A phenylalanine on one of the helices of a bacterial chorismate mutase marks the site considered here, a helical surface where hydrophobic side chains lie among charged ones. The binder is a nanobody, numbered sequentially along its chain rather than by an antibody scheme. Every structure and every verdict on binding below comes from computation, and none from experiment.

The target sequence is: MKNAAACENMEEIREEIDQLDKQVISLIGQRFKYVQAAAKFKKDETSVKAPERFKSMLEKRREWAINEGLSPDAVEKMFRDLVNYFISEELKAWKKEGSA

The starting nanobody is: QVQLVESGGGLVQAGGSLRLSCAASGIAFSDYFMAWYRQDPGKQRALVARIDFLDGTDYDDSVKGRFTISRDNAKNTVHLQMNSLKPEDTAVYYCNALDFDGRGHYWGQGTQVTVSS

In the starting model, the binder's F33, F53, L54 and F100 gather around that phenylalanine, the target's F54, while its L98 and H105 cover a hydrophobic stretch formed by the target's I87, L91 and W94. Each step makes substitutions in the running best, initially this starting design, and is compared with it. Substituted positions always belong to the binder, and the residues they contact to the target.

The first step changes G to W at position 56, in CDR2, where the glycine only grazes the target's R80. Predicted binding is weaker. The variant has no reliable pose, so contacts cannot explain the loss, though the loop may lack room for an indole.

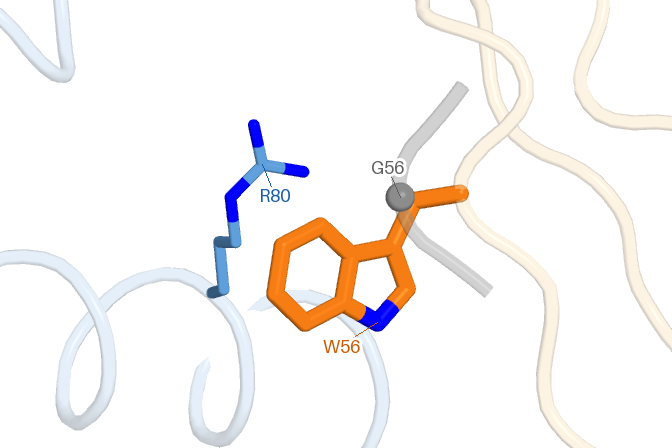
G to W at position 56 beside the target's R80, with the old residue in gray, the new in orange and the target's residues in blue. Each close-up shows one of several predicted models, with close polar atoms joined by dashes; some don't hold up in repeat predictions, and the text doesn't count them.

The second step makes three CDR3 substitutions: D to A at position 99, D to S at position 101 and R to S at position 103. The aspartates form salt bridges with the target's K43 and R53, respectively, and the arginine rests against A38, F41 and the like-charged K43. The variant scores below the running best and cannot be placed with confidence. Losing both salt bridges is a plausible cause, but no substitution is isolated.

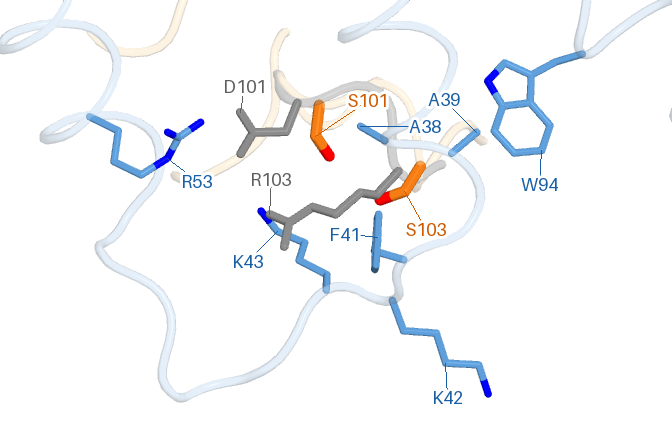
R to S at position 103 and D to S at position 101, overlaid on the earlier pose near the target's K43 and R53.

Next comes D to S at position 52, a CDR2 residue that lies against the target's F54 and pairs with R80. Predicted binding weakens, and no dependable pose emerges. Serine is short and uncharged, which suggests that the salt bridge helps to anchor this loop.

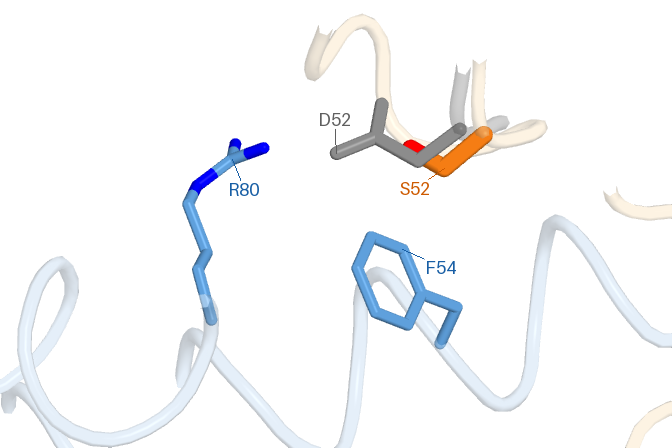
D to S at position 52, overlaid on the earlier pose with the target's F54 and R80.

The fourth step combines F to Y at position 33, F to Q at position 100 and D to E at position 101. The CDR1 phenylalanine contacts the target's F54, V83 and I87; its CDR3 counterpart contacts R53, F54, M57 and V83; and the aspartate pairs with R53. This variant also scores below the running best, with an uncertain pose. Polar groups may be unwelcome in the hydrophobic center, although the longer acid could contribute.

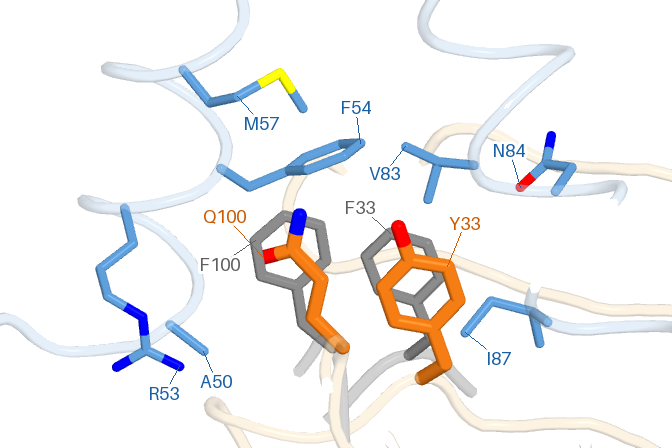
F to Y at position 33 and F to Q at position 100 among the target's F54, M57, V83 and I87.

D to R at position 99 then reverses the charge that pairs with the target's K43. Predicted binding is weaker. No pose is trustworthy, but replacing an attraction to lysine with a repulsion would account for the result.

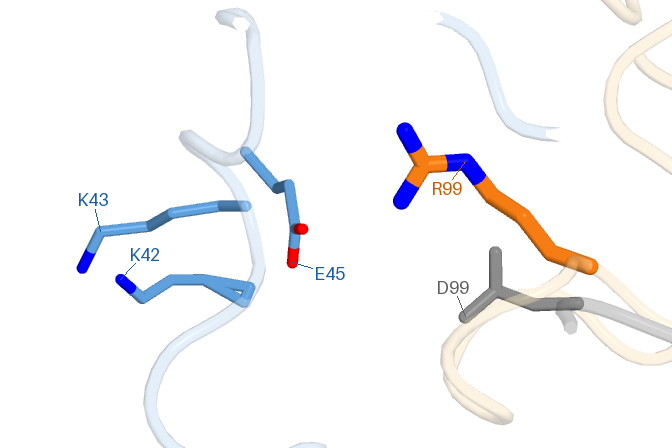
D to R at position 99 near the target's K42, K43 and E45.

The sixth step brings F to S at position 53, G to S at position 56 and G to D at position 104. The phenylalanine lies over the target's A50, P51 and F54, while the glycines merely brush R80 and W94, respectively. The design scores below the running best and finds no settled pose. Either the missing ring or the reduced backbone freedom could be responsible.

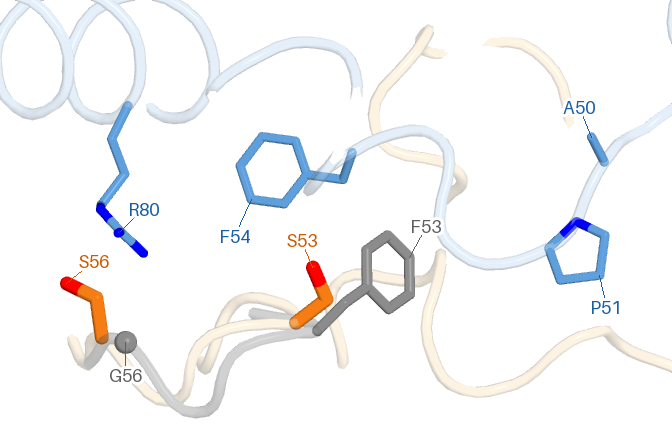
F to S at position 53 and G to S at position 56, with the target's A50, P51, F54 and R80.

L to I at position 54 alters the branching of a CDR2 side chain that leans on the target's F54. Predicted binding is about the same, and the running best is retained. The nanobody adopts a different pose, with the isoleucine just reaching D81 and N84, so the tie does not show that the two residues do the same job.

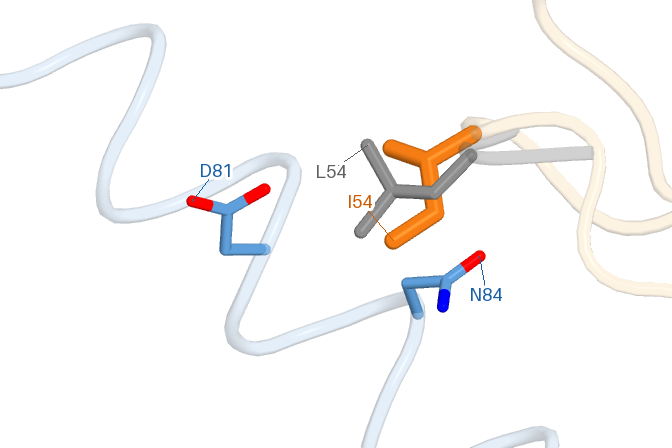
L to I at position 54 near the target's D81 and N84, with the old binder overlaid on the new pose.

The eighth step is F to V at position 100, where the ring meets the target's R53, F54, M57 and V83. The variant scores below the running best, without a credible pose. Since valine is also hydrophobic, the position probably needs size or an aromatic face as well.

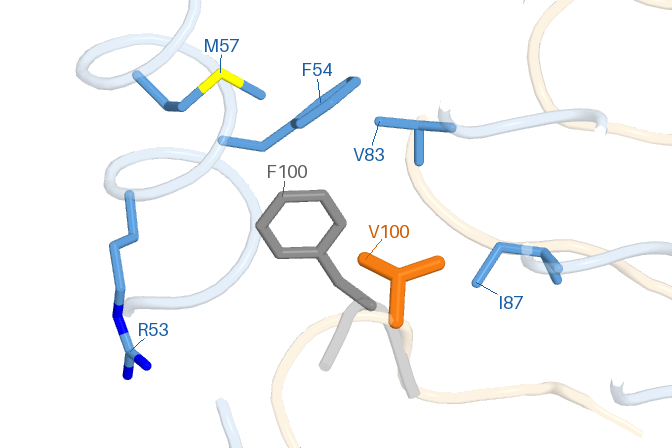
F to V at position 100 among the target's R53, F54, M57 and V83.

L to F at position 98 follows, at a CDR3 residue in contact with the target's I87 and L91. Predicted binding is far stronger, and the variant becomes the running best. The ring keeps both contacts and adds E90, although the binder's F100 no longer rests on R53, nor its R103 on A38. A broader, flatter side chain seems to cover this face of the helix more fully.

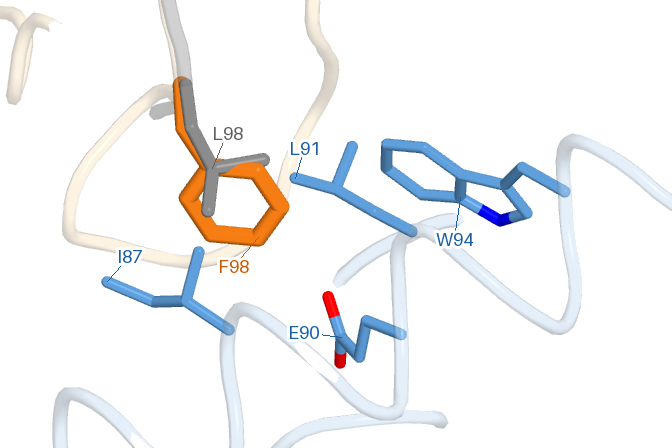
L to F at position 98 against the target's I87, E90, L91 and W94.

The tenth step changes S to K at position 30, in CDR1, which scarcely reaches the target's P51. The variant scores level with the running best and is not kept. Lysine makes the same glancing contact, as might be expected at the rim. Elsewhere, the binder's W107 gains L91, while its F98 loses L91 and its H105 loses W94.

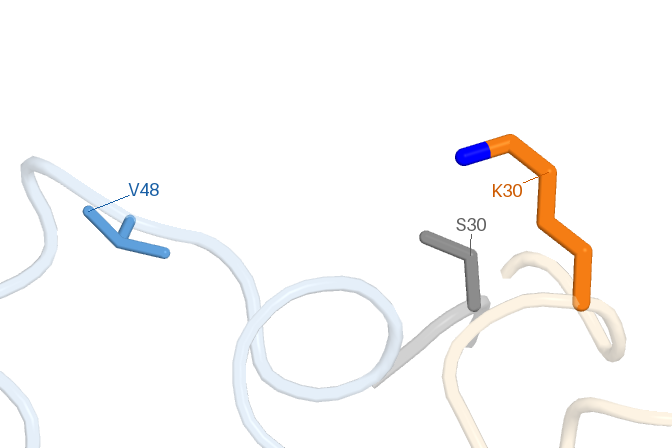
S to K at position 30, with the target's V48.

The eleventh step makes three CDR3 substitutions: F to W at position 100, G to S at position 102 and H to F at position 105. In the running best, the phenylalanine sits on the target's F54, the glycine skims A38, A39 and W94, and the histidine contacts L91 and W94. The design scores far above the running best and replaces it, carrying all three forward with F98.

The new W100 spans the target's A50, F54, M57 and V83, the new F105 covers I87, E90, L91 and W94, and S102 only grazes A39. The binder's F98 gives up E90 and L91, its W107 picks up L91, and its L54 trades R80 for K55. Fuller coverage of both hydrophobic patches is the likely explanation, though credit cannot be assigned to any one substitution.

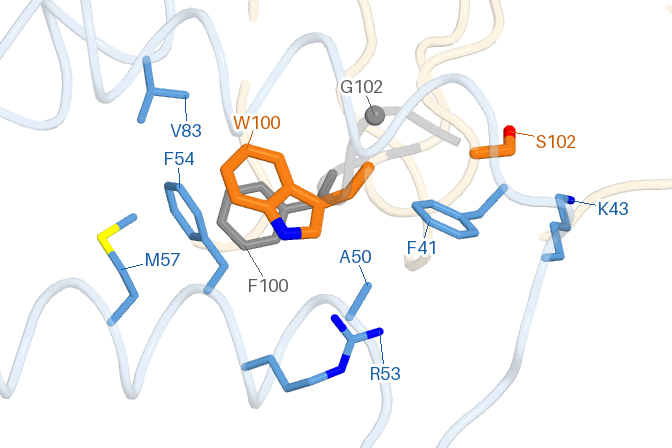
F to W at position 100 and G to S at position 102, with the target's A50, F54, M57 and V83.

The twelfth step joins R to L at position 50, L to W at position 54 and F to P at position 105. The CDR2 arginine lies along the target's I87 and hydrogen-bonds to S88 and the backbone of N84; the leucine touches F54 and K55; and the phenylalanine covers I87, E90, L91 and W94. Predicted binding is far weaker, and the pose is unresolved. Removing hydrogen bonds and an aromatic contact together could easily cost this much.

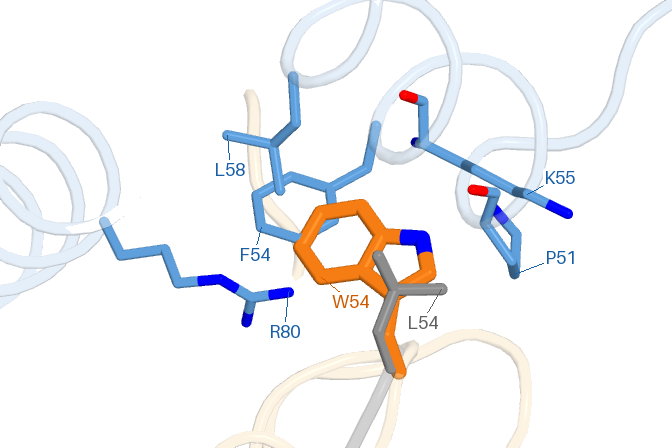
L to W at position 54, overlaid on the earlier pose near the target's F54, K55 and L58.

Next are F to L at position 33, F to D at position 53 and D to S at position 99. Both rings touch the target's F54, the first also reaching V83 and I87 and the second A50 and P51; the aspartate by now has no persistent partner. The variant falls far below the running best and yields no reliable pose. The loss of the rings, one to a charge facing nonpolar surface, is the likelier cause.

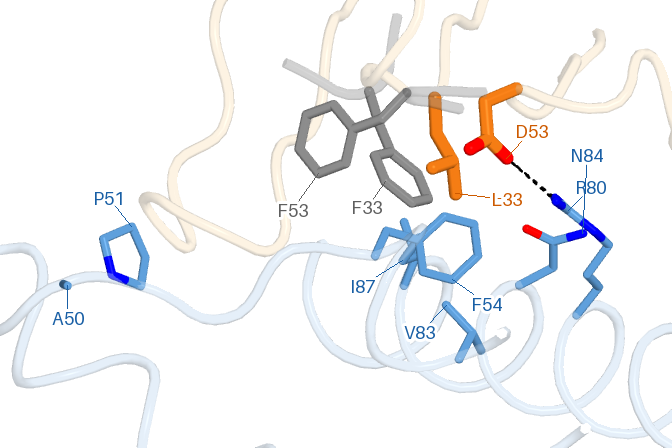
F to L at position 33 and F to D at position 53 around the target's P51, F54, V83 and I87.

The fourteenth step introduces L to V at position 54, R to F at position 103 and F to I at position 105. The leucine contacts the target's F54 and K55, the arginine now rests on A39 and forms a salt bridge with E90, and the phenylalanine spans I87, E90, L91 and W94. Predicted binding is far weaker. Valine keeps only K55, isoleucine keeps only L91 and W94, and the new ring touches V35, A39 and E90 but cannot pair with the acid. The binder's F98 regains E90 and L91 and its W100 reaches R53, which apparently does not compensate.

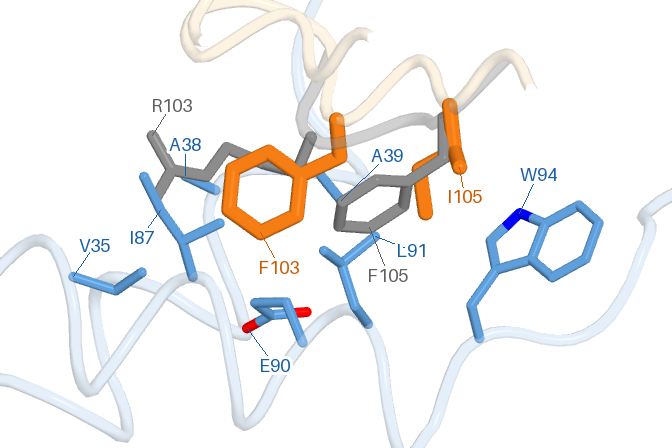
R to F at position 103 and F to I at position 105, with the target's V35, A39, E90, L91 and W94.

R to W at position 50 then replaces the side chain that touches the target's I87 and hydrogen-bonds to N84 and S88. The variant scores far below the running best. Tryptophan lies against N84 and hydrogen-bonds to it, but loses I87 and S88, and the binder's D58 comes close to the like-charged D81. A rigid indole seems unable to match the reach of arginine.

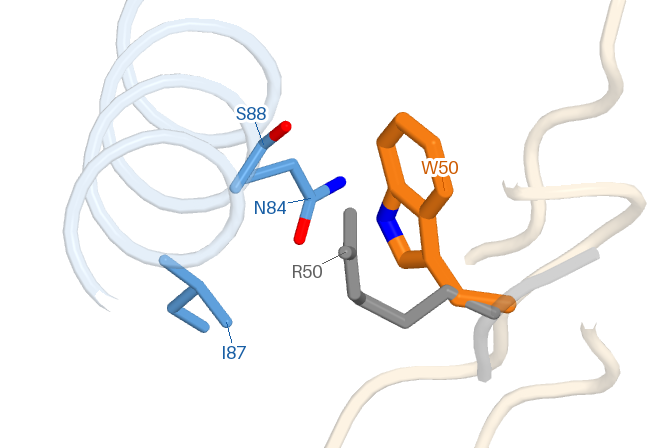
R to W at position 50 beside the target's N84, I87 and S88.

The sixteenth step combines S to M at position 30, F to Y at position 53 and L to Y at position 54. The serine skims the target's P51, the phenylalanine covers A50, P51 and F54, and the leucine meets F54 and K55. Predicted binding is much weaker, with no convincing pose. Two tyrosines may crowd this corner, but there are no contacts to confirm it.

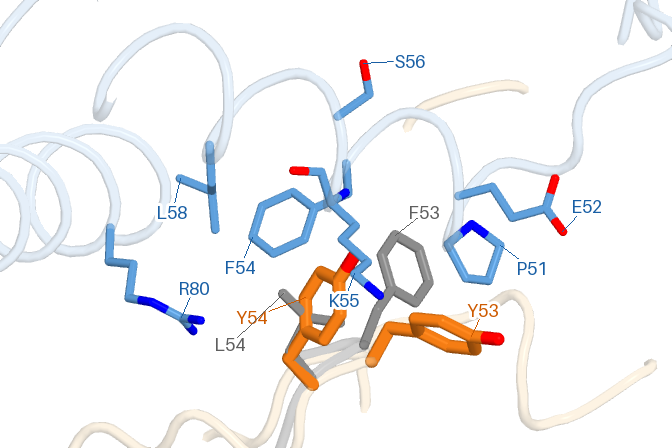
L to Y at position 54 and F to Y at position 53, overlaid on the earlier pose near the target's P51, F54 and K55.

R to L at position 50 is next made alone, removing the arginine that engages the target's N84, I87 and S88. The design scores far below the running best. Leucine touches only N84 and forms no hydrogen bond, while the binder's W100 shifts from V83 to R53. As with tryptophan, the lost contacts with I87 and S88 suggest that length and hydrogen bonding are needed together.

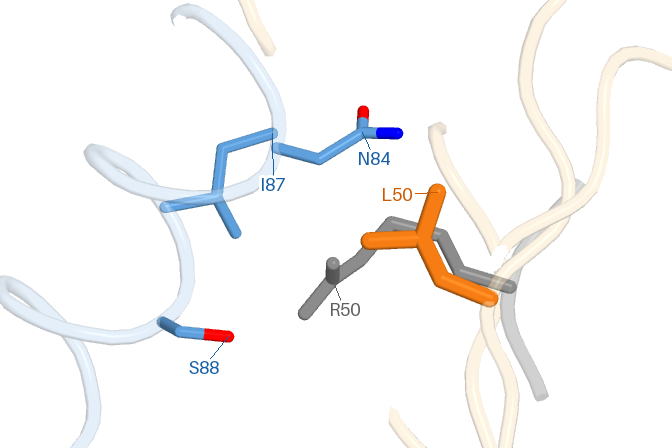
R to L at position 50 beside the target's N84, I87 and S88.

The eighteenth step makes F to W at position 33, F to G at position 53 and L to F at position 54. All three original residues touch the target's F54, and between them they also reach A50, P51, K55, V83 and I87. Predicted binding is far weaker, and the nanobody cannot be confidently placed. Enlarging two side chains while removing a third probably spoils their joint fit.

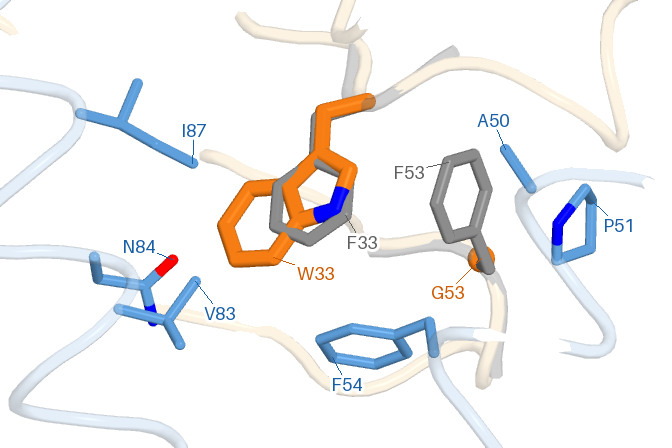
F to W at position 33 and F to G at position 53, overlaid on the earlier pose with the target's P51, F54, V83 and I87.

The best design overall is that of the eleventh step, which differs from the start by F98, W100, S102 and F105. Its modelled interface is confident, and its predicted binding is far stronger than that of the starting nanobody.

Its sequence is: QVQLVESGGGLVQAGGSLRLSCAASGIAFSDYFMAWYRQDPGKQRALVARIDFLDGTDYDDSVKGRFTISRDNAKNTVHLQMNSLKPEDTAVYYCNAFDWDSRGFYWGQGTQVTVSS

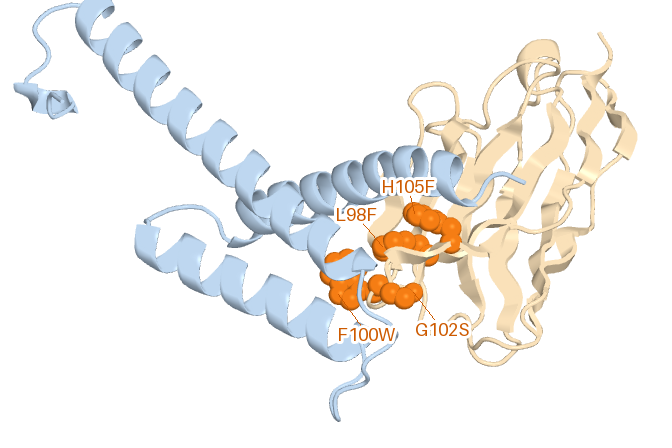
The whole final complex, with the target in pale blue, the binder in pale orange and the side chains that differ from the start as orange spheres.

For this target, the predictions favor large aromatic side chains on two hydrophobic patches. Around the target's F54, M57 and V83, they favor a large ring at binder position 100, tryptophan in the best design, supported by F33, F53 and L54. Along the target's I87, L91 and W94, they favor phenylalanine at binder position 98 and, on the evidence of combined substitutions only, at 105, with the framework's Y37 and W107 alongside.

The polar anchors they favor are the binder's R50, hydrogen-bonded to the target's N84 and S88, and its D52, paired with R80. The salt bridges from the binder's D101 to R53 and from its R103 to E90 are present but never tested singly, and position 30 tolerates lysine. The predictions argue against shrinking the central rings or making them polar, replacing R50 with a hydrophobic residue, removing the charge at 52, and placing bulk at 56 or a positive charge at 99.